The target is a bacterial small CPxCG-related zinc finger protein.

Target sequence: MSDMFEVDREIKNTYLKMSIGKNTCPKCNSIFEVSVFNDDFPNRENELVSCPYCSSLVGYVRTSGTVRSYKIN

Starting antibody Fv: VH: EVQLVESGGGLVQPGRSLRLSCTASGFILSDYFMDWVRQAPGKGLEWVAEILSKKINYHTEYAESVKGRFTISRDDSKSIVYLQMNSLRTEDTALYYCTRNPSRKRGSDDHYGMDVWGKGTTVTVSS VL: DIQMTQSPSSVSASVGDRVTITCRASQSISRNLNWYQQKPGKAPKLLIYKASNLDSGVPSRFSGSGSGTDFTLTISSLQPEDFASYFCQQAIVIPFTFGGGTKVEME

Every structure and outcome here is a computed prediction, with no experiment to confirm it.

We begin with H:phenylalanine 33 to leucine and H:arginine 106 to glycine (H: and L: mark the antibody's heavy and light chains, target residues have no prefix, and each chain is numbered sequentially). Predicted affinity improves. In CDR-H1, the leucine rests against Phe37 and Arg68, as the ring did. In CDR-H3, the glycine gives up most of the arginine's contact with Phe41, while L:Lys50 gains a salt bridge to Glu45. Either swap could be responsible, and both go into the parent, our best design so far.

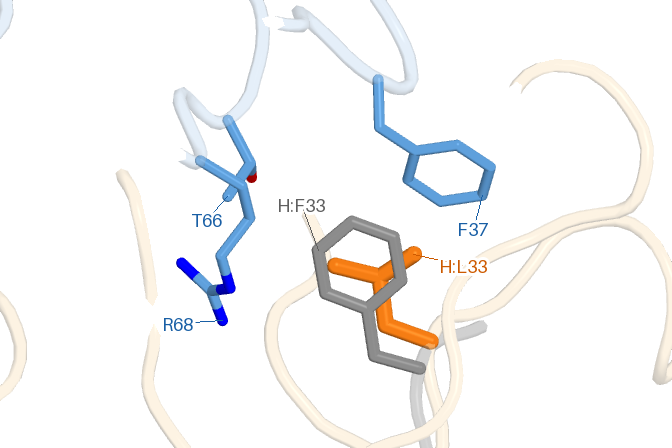
H:phenylalanine 33 to leucine, with the old side chain gray, the new one orange, and target Phe37, Thr66 and Arg68 blue. In every panel, a dashed line is a polar contact in that particular model; the text counts only contacts that most of the models share.

Next come H:leucine 33 back to phenylalanine and H:arginine 104 to leucine. Binding-wise, the variant is predicted to be badly impaired. Position H:33 keeps its partners, but H:104 leaves Phe41 and Ser64 for Asn38, and H:Ser53 loses Phe37. Leucine may lack the reach of arginine, though the returning ring could share the blame. The parent stays.

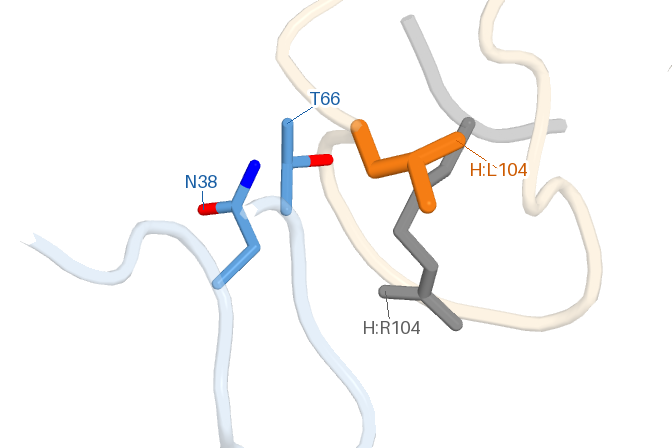
H:arginine 104 to leucine near Asn38 and Thr66, with the old binder laid onto the new pose.

For H:serine 30 to methionine with H:leucine 52 to aspartate, modelled binding is far lower. In the parent, H:Ser30 grazes Phe37 and H:Leu52 lies against Arg68. The variant cannot be placed reliably, so we have no new contacts to read. Aspartate might seem a natural partner for arginine, but burying a charge near the Phe37 ring may be costly.

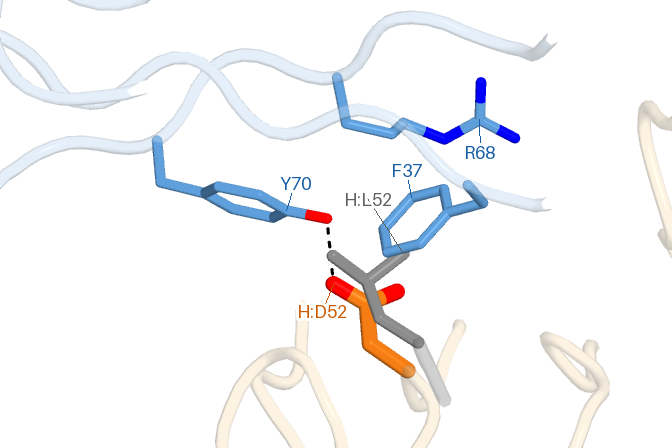
H:leucine 52 to aspartate, with Phe37, Arg68 and Tyr70.

The fourth trial pairs L:arginine 31 to serine with L:phenylalanine 96 to histidine. Against the parent, expected affinity is much lower. The short serine loses the arginine's contact with Val7, and histidine only brushes Arg68, where phenylalanine sat snugly. L:Gln27 also loses a hydrogen bond to the Ser55 backbone. Both swaps thin the interface, and we cannot separate their costs.

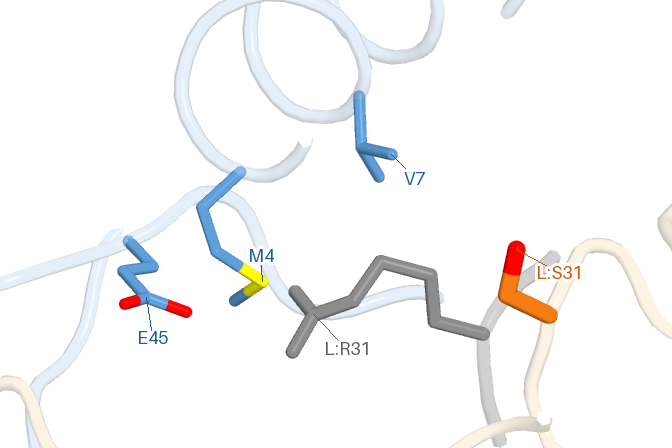
L:arginine 31 to serine, with Met4, Val7 and Glu45.

Now take H:leucine 33 to valine and H:serine 108 to glycine. Predicted affinity is severely compromised, and no trustworthy arrangement of the complex emerges. Valine may be too short to reach Phe37 and Arg68 as leucine does. H:Ser108 has no stable target contact to lose, but a glycine there could loosen CDR-H3.

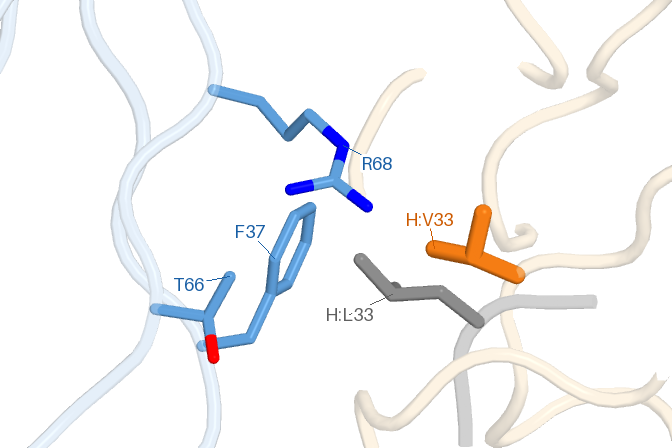
H:leucine 33 to valine, with Phe37, Thr66 and Arg68.

With H:aspartate 31 to proline and L:serine 30 to glutamine, the variant is greatly impaired in computed binding. The original residues make only glancing contacts, H:Asp31 with Phe37 and Asn38, and L:Ser30 with Leu48. The new pose is too uncertain to explain the result. Proline might distort CDR-H1, or the longer glutamine might crowd its neighbours.

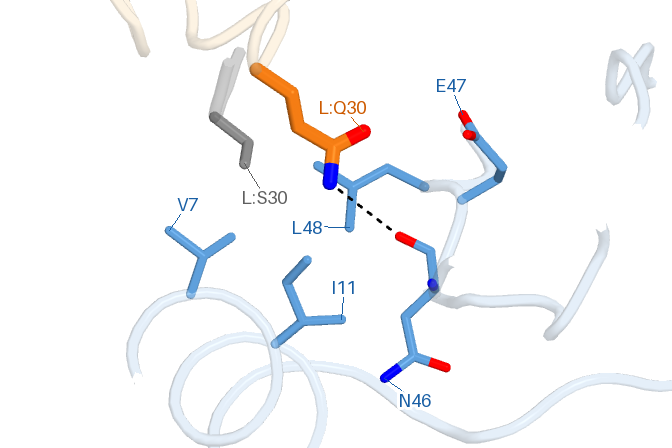
L:serine 30 to glutamine, with target residues including Val7, Glu47 and Leu48.

For H:glutamate 50 to glutamine with L:phenylalanine 96 to tyrosine, predicted binding is far lower. Both parent residues meet Arg68, the glutamate through a salt bridge and the phenylalanine through its ring. Glutamine removes the negative charge, and tyrosine adds a hydroxyl that needs room and a partner. Together they plausibly spoil the arginine's surroundings, although there is no dependable pose to show it.

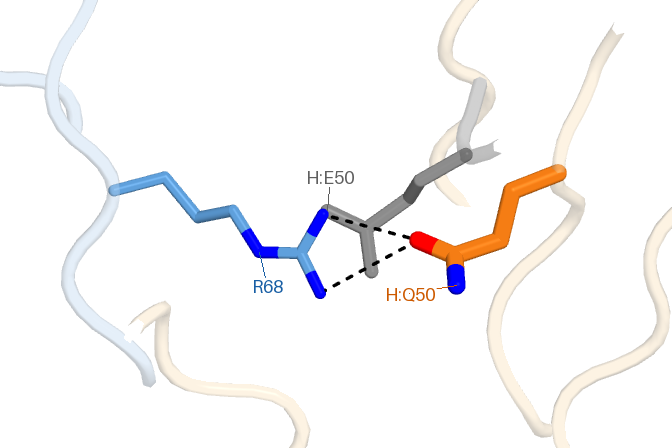
H:glutamate 50 to glutamine, beside Arg68.

The eighth trial makes H:tyrosine 32 to phenylalanine and H:serine 103 to isoleucine. Modelled affinity falls far below the parent's. Position H:32 loses its faint touch on Phe37. At H:103, a light contact with Asn38 gives way to a backbone hydrogen bond to Thr66. Elsewhere, however, H:Ser53 loses Phe37, L:Gln27 its bond to Ser55, and L:Lys50 its bridge to Glu45. Those scattered losses seem to outweigh the new bond.

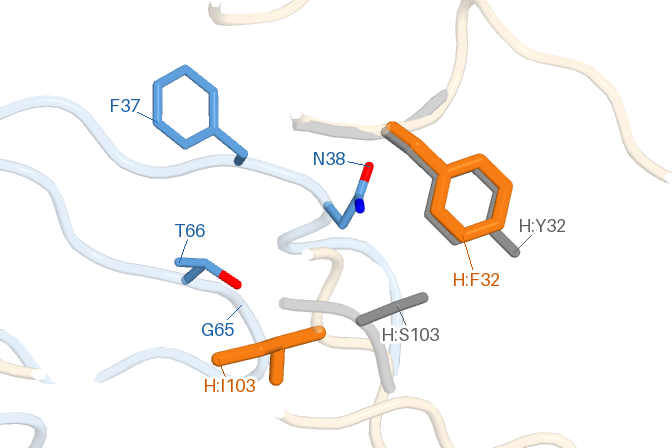
H:serine 103 to isoleucine and H:tyrosine 32 to phenylalanine, with Phe37, Asn38, Gly65 and Thr66.

Still working from the first trial's design, we come to H:serine 53 to proline and H:lysine 55 to glutamate, both in CDR-H2. Predicted affinity is improved. Proline keeps the serine's contact with Phe37 and may stiffen the loop. Where lysine had no settled partner, glutamate lies against Phe37 and hydrogen-bonds to the Asn38 backbone. H:Ser103 gains a backbone bond to Thr66, although the light chain loses its Val7 contact, its Glu45 bridge and its bond to Ser55. Both swaps enter the parent.

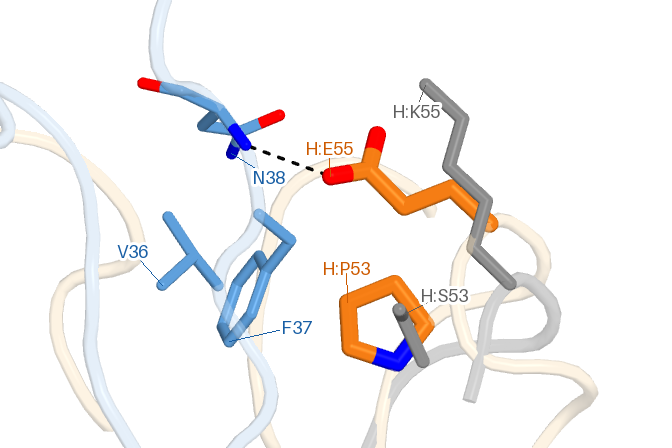
H:lysine 55 to glutamate and H:serine 53 to proline, with Val36, Phe37 and Asn38.

On this parent we try H:leucine 33 to phenylalanine with H:histidine 111 to leucine. In modelled binding, the variant is impaired. The ring still meets Phe37 and Arg68, but H:Pro53 and H:Glu55 come away from Phe37, and the latter loses its bond to Asn38. Neither residue at H:111 engages the target steadily, so the likelier cause is the bulky ring displacing CDR-H2.

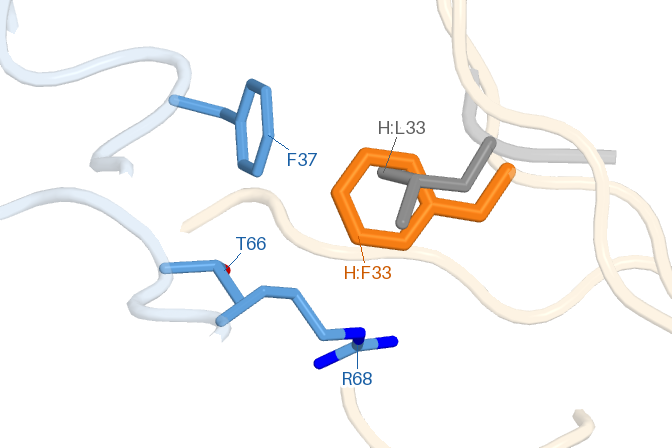
H:leucine 33 to phenylalanine, with Phe37, Thr66 and Arg68.

For H:leucine 33 to tyrosine with L:glutamine 27 to leucine, expected binding is much lower. Tyrosine trades Phe37 and Arg68 for packing and a hydrogen bond at Thr66, and the pose shifts. H:Ile56 and H:His59 find new contacts, but H:Pro53 and H:Glu55 lose their hold on Phe37. Meanwhile, leucine at L:27 still touches Ser55 but cannot make glutamine's hydrogen bonds to Ser56 and the Cys54 backbone. Either disruption could matter.

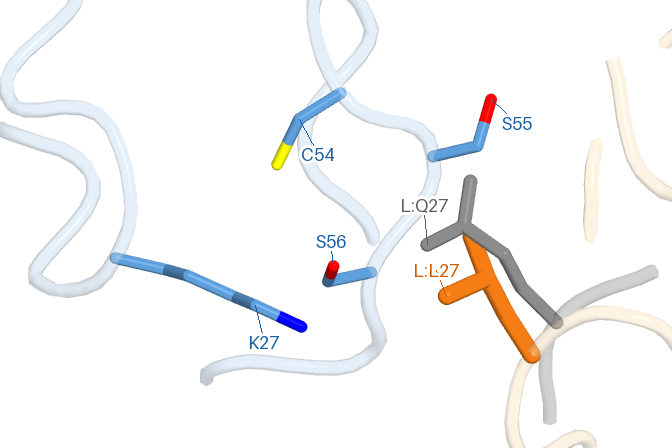
L:glutamine 27 to leucine, with target Lys27, Cys54, Ser55 and Ser56.

The twelfth trial combines H:glutamate 50 to aspartate with L:isoleucine 29 to leucine. Relative to the parent, computed affinity is lower. Aspartate keeps the salt bridge to Arg68, and L:29 skims Leu57 as before. Farther away, H:Lys105 loses its bridge to Glu47 and L:Ile92 loses Leu48. Perhaps the shorter acid or the reshaped light-chain residue changes how the target is seated.

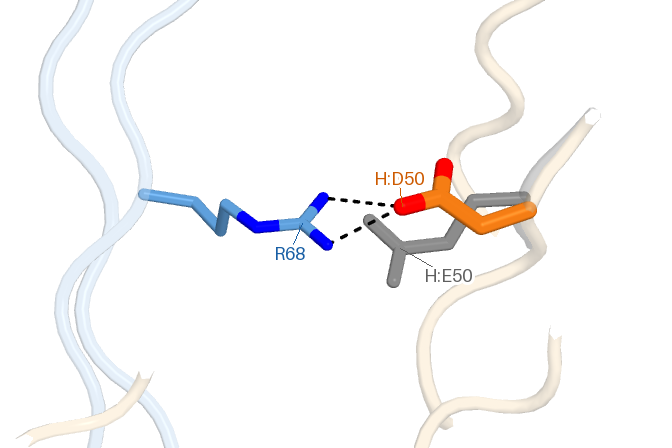
H:glutamate 50 to aspartate, beside Arg68.

Next are H:aspartate 31 to glutamine and L:phenylalanine 96 to tyrosine. Predicted affinity is compromised. Position H:31 bonds to Asn38 through its backbone, so that link survives the new side chain. Tyrosine, however, scarcely reaches Arg68, echoing histidine at the same position. This suggests that a plain nonpolar ring fits best, though L:96 never changes alone.

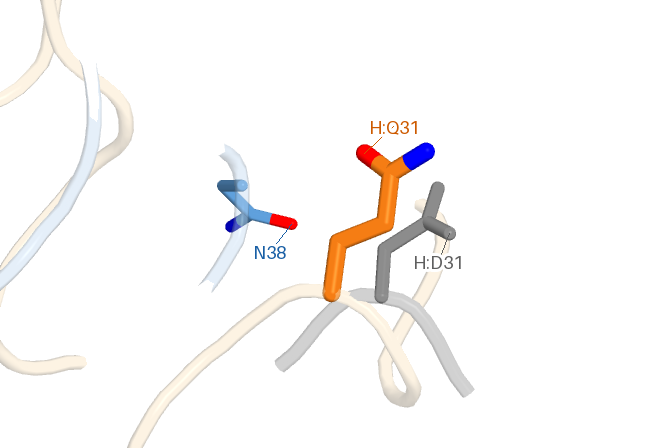
H:aspartate 31 to glutamine, beside Asn38.

The fourteenth trial pairs H:isoleucine 56 to lysine with H:serine 103 to lysine. Binding-wise, the variant is predicted to be severely impaired. In CDR-H2, lysine rests on Ser35 and Phe37 as isoleucine does, but brings a charge close to that nonpolar ring. In the parent's CDR-H3, H:Ser103 lies against Phe37 and hydrogen-bonds to Asn38 and Thr66, whereas lysine there only brushes Phe37 and Asn38. Since isoleucine at H:103 also belongs to a much poorer variant, this spot may need a small side chain, though either swap could contribute here.

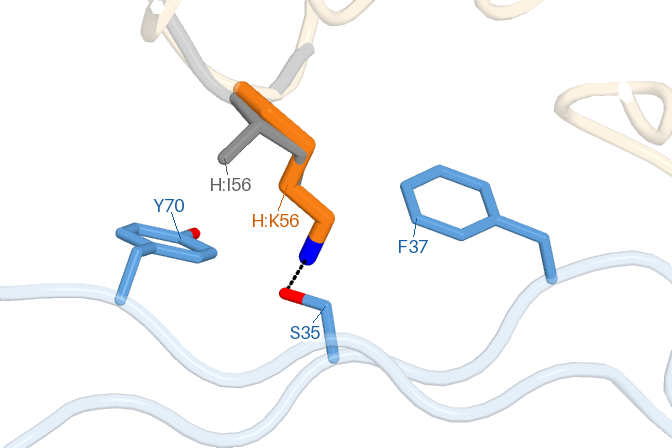
H:isoleucine 56 to lysine near Ser35, Phe37 and Tyr70, with the old binder laid onto the new pose.

Now consider H:lysine 105 to arginine with H:histidine 111 to leucine. Predicted binding to the target holds roughly steady, and the parent stays. Lysine bridges to Glu47 and lies along Ser64 and Gly65. Arginine keeps that bridge, adds another to Glu45 and bonds to the Ser64 backbone, while H:111 still has no lasting contact. Either positive residue seems to suit this acidic patch, and the extra polar contacts may only repay the cost of shedding water.

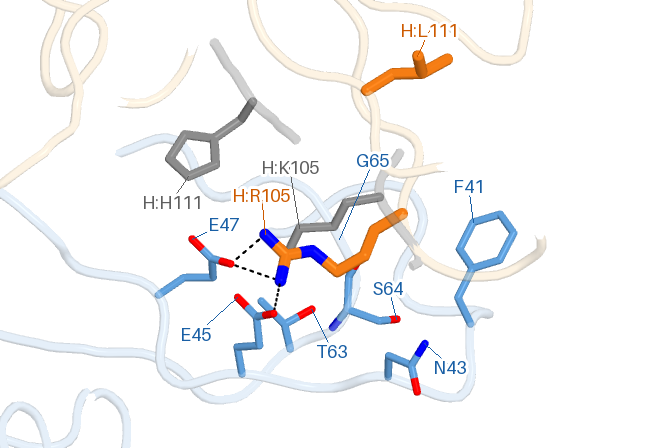
H:lysine 105 to arginine and H:histidine 111 to leucine, with target residues including Glu45, Glu47, Ser64 and Gly65.

For H:leucine 52 to valine with H:glutamate 55 back to lysine, predicted affinity is higher than the parent's. Leucine only grazes Arg68 in this parent, whereas valine settles against Phe37. Lysine gives up the glutamate's contacts with Phe37 and Asn38, so these appear dispensable here. At Thr66, packing by H:Pro102 replaces the backbone bond from H:Ser103. A better nonpolar fit around Phe37 is a reasonable explanation, though the swaps are not tested apart. Both are kept.

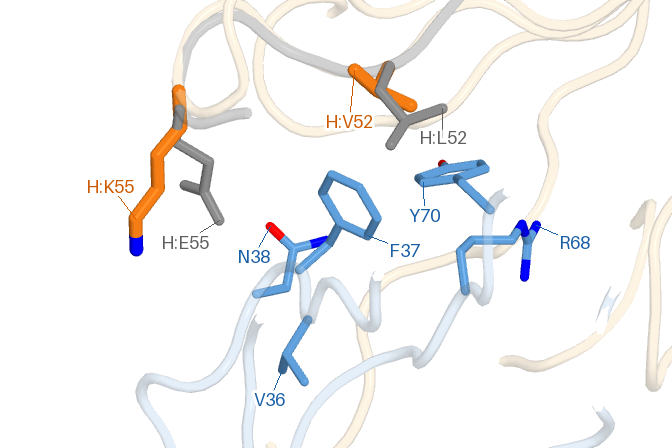
H:leucine 52 to valine and H:glutamate 55 to lysine, with Val36, Phe37, Asn38, Arg68 and Tyr70.

That variant is the best of the series, with a confidently modelled interface and far better predicted binding than the start. It differs from the start in carrying H:Leu33, H:Val52, H:Pro53 and H:Gly106.

Its sequence: VH: EVQLVESGGGLVQPGRSLRLSCTASGFILSDYLMDWVRQAPGKGLEWVAEIVPKKINYHTEYAESVKGRFTISRDDSKSIVYLQMNSLRTEDTALYYCTRNPSRKGGSDDHYGMDVWGKGTTVTVSS VL: DIQMTQSPSSVSASVGDRVTITCRASQSISRNLNWYQQKPGKAPKLLIYKASNLDSGVPSRFSGSGSGTDFTLTISSLQPEDFASYFCQQAIVIPFTFGGGTKVEME

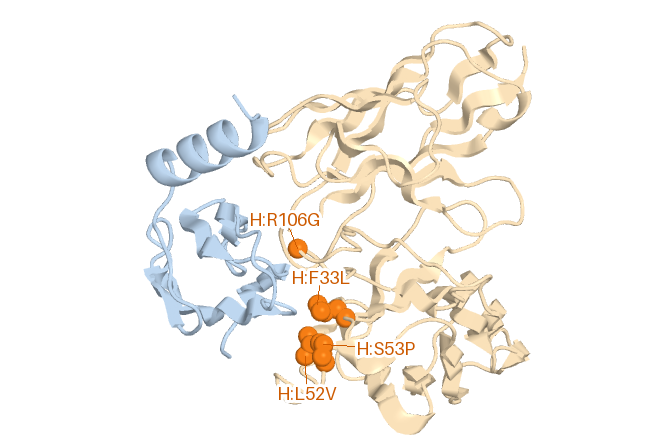
The whole final complex, with the target pale blue, the binder pale orange, and side chains that differ from the start as orange spheres.

So what does this target want? The predictions favor compact nonpolar side chains around Phe37, supplied by H:Leu33, H:Val52, H:Pro53 and H:Ile56. At Arg68 they favor an acid with glutamate's reach at H:50, together with the plain ring of L:Phe96. Glu47 is met by positive charge, from L:Lys50 and either lysine or arginine at H:105. Around these, H:His59 covers Tyr70, L:Ile92 covers Leu48 and Leu57, and the amide of L:Gln27 hydrogen-bonds to the Cys54 to Ser56 loop.

Because the swaps come in pairs, the warnings are inferences. The predictions disfavor an aromatic ring or valine at H:33, aspartate at H:52, lysine at H:56, a neutral or shortened side chain at H:50, and a more polar ring at L:96. They also lean toward keeping arginine at H:104 and L:31, and a small serine at H:103. Above all, they favor preserving the fit around Phe37 and Arg68 together over adding an isolated hydrogen bond or salt bridge.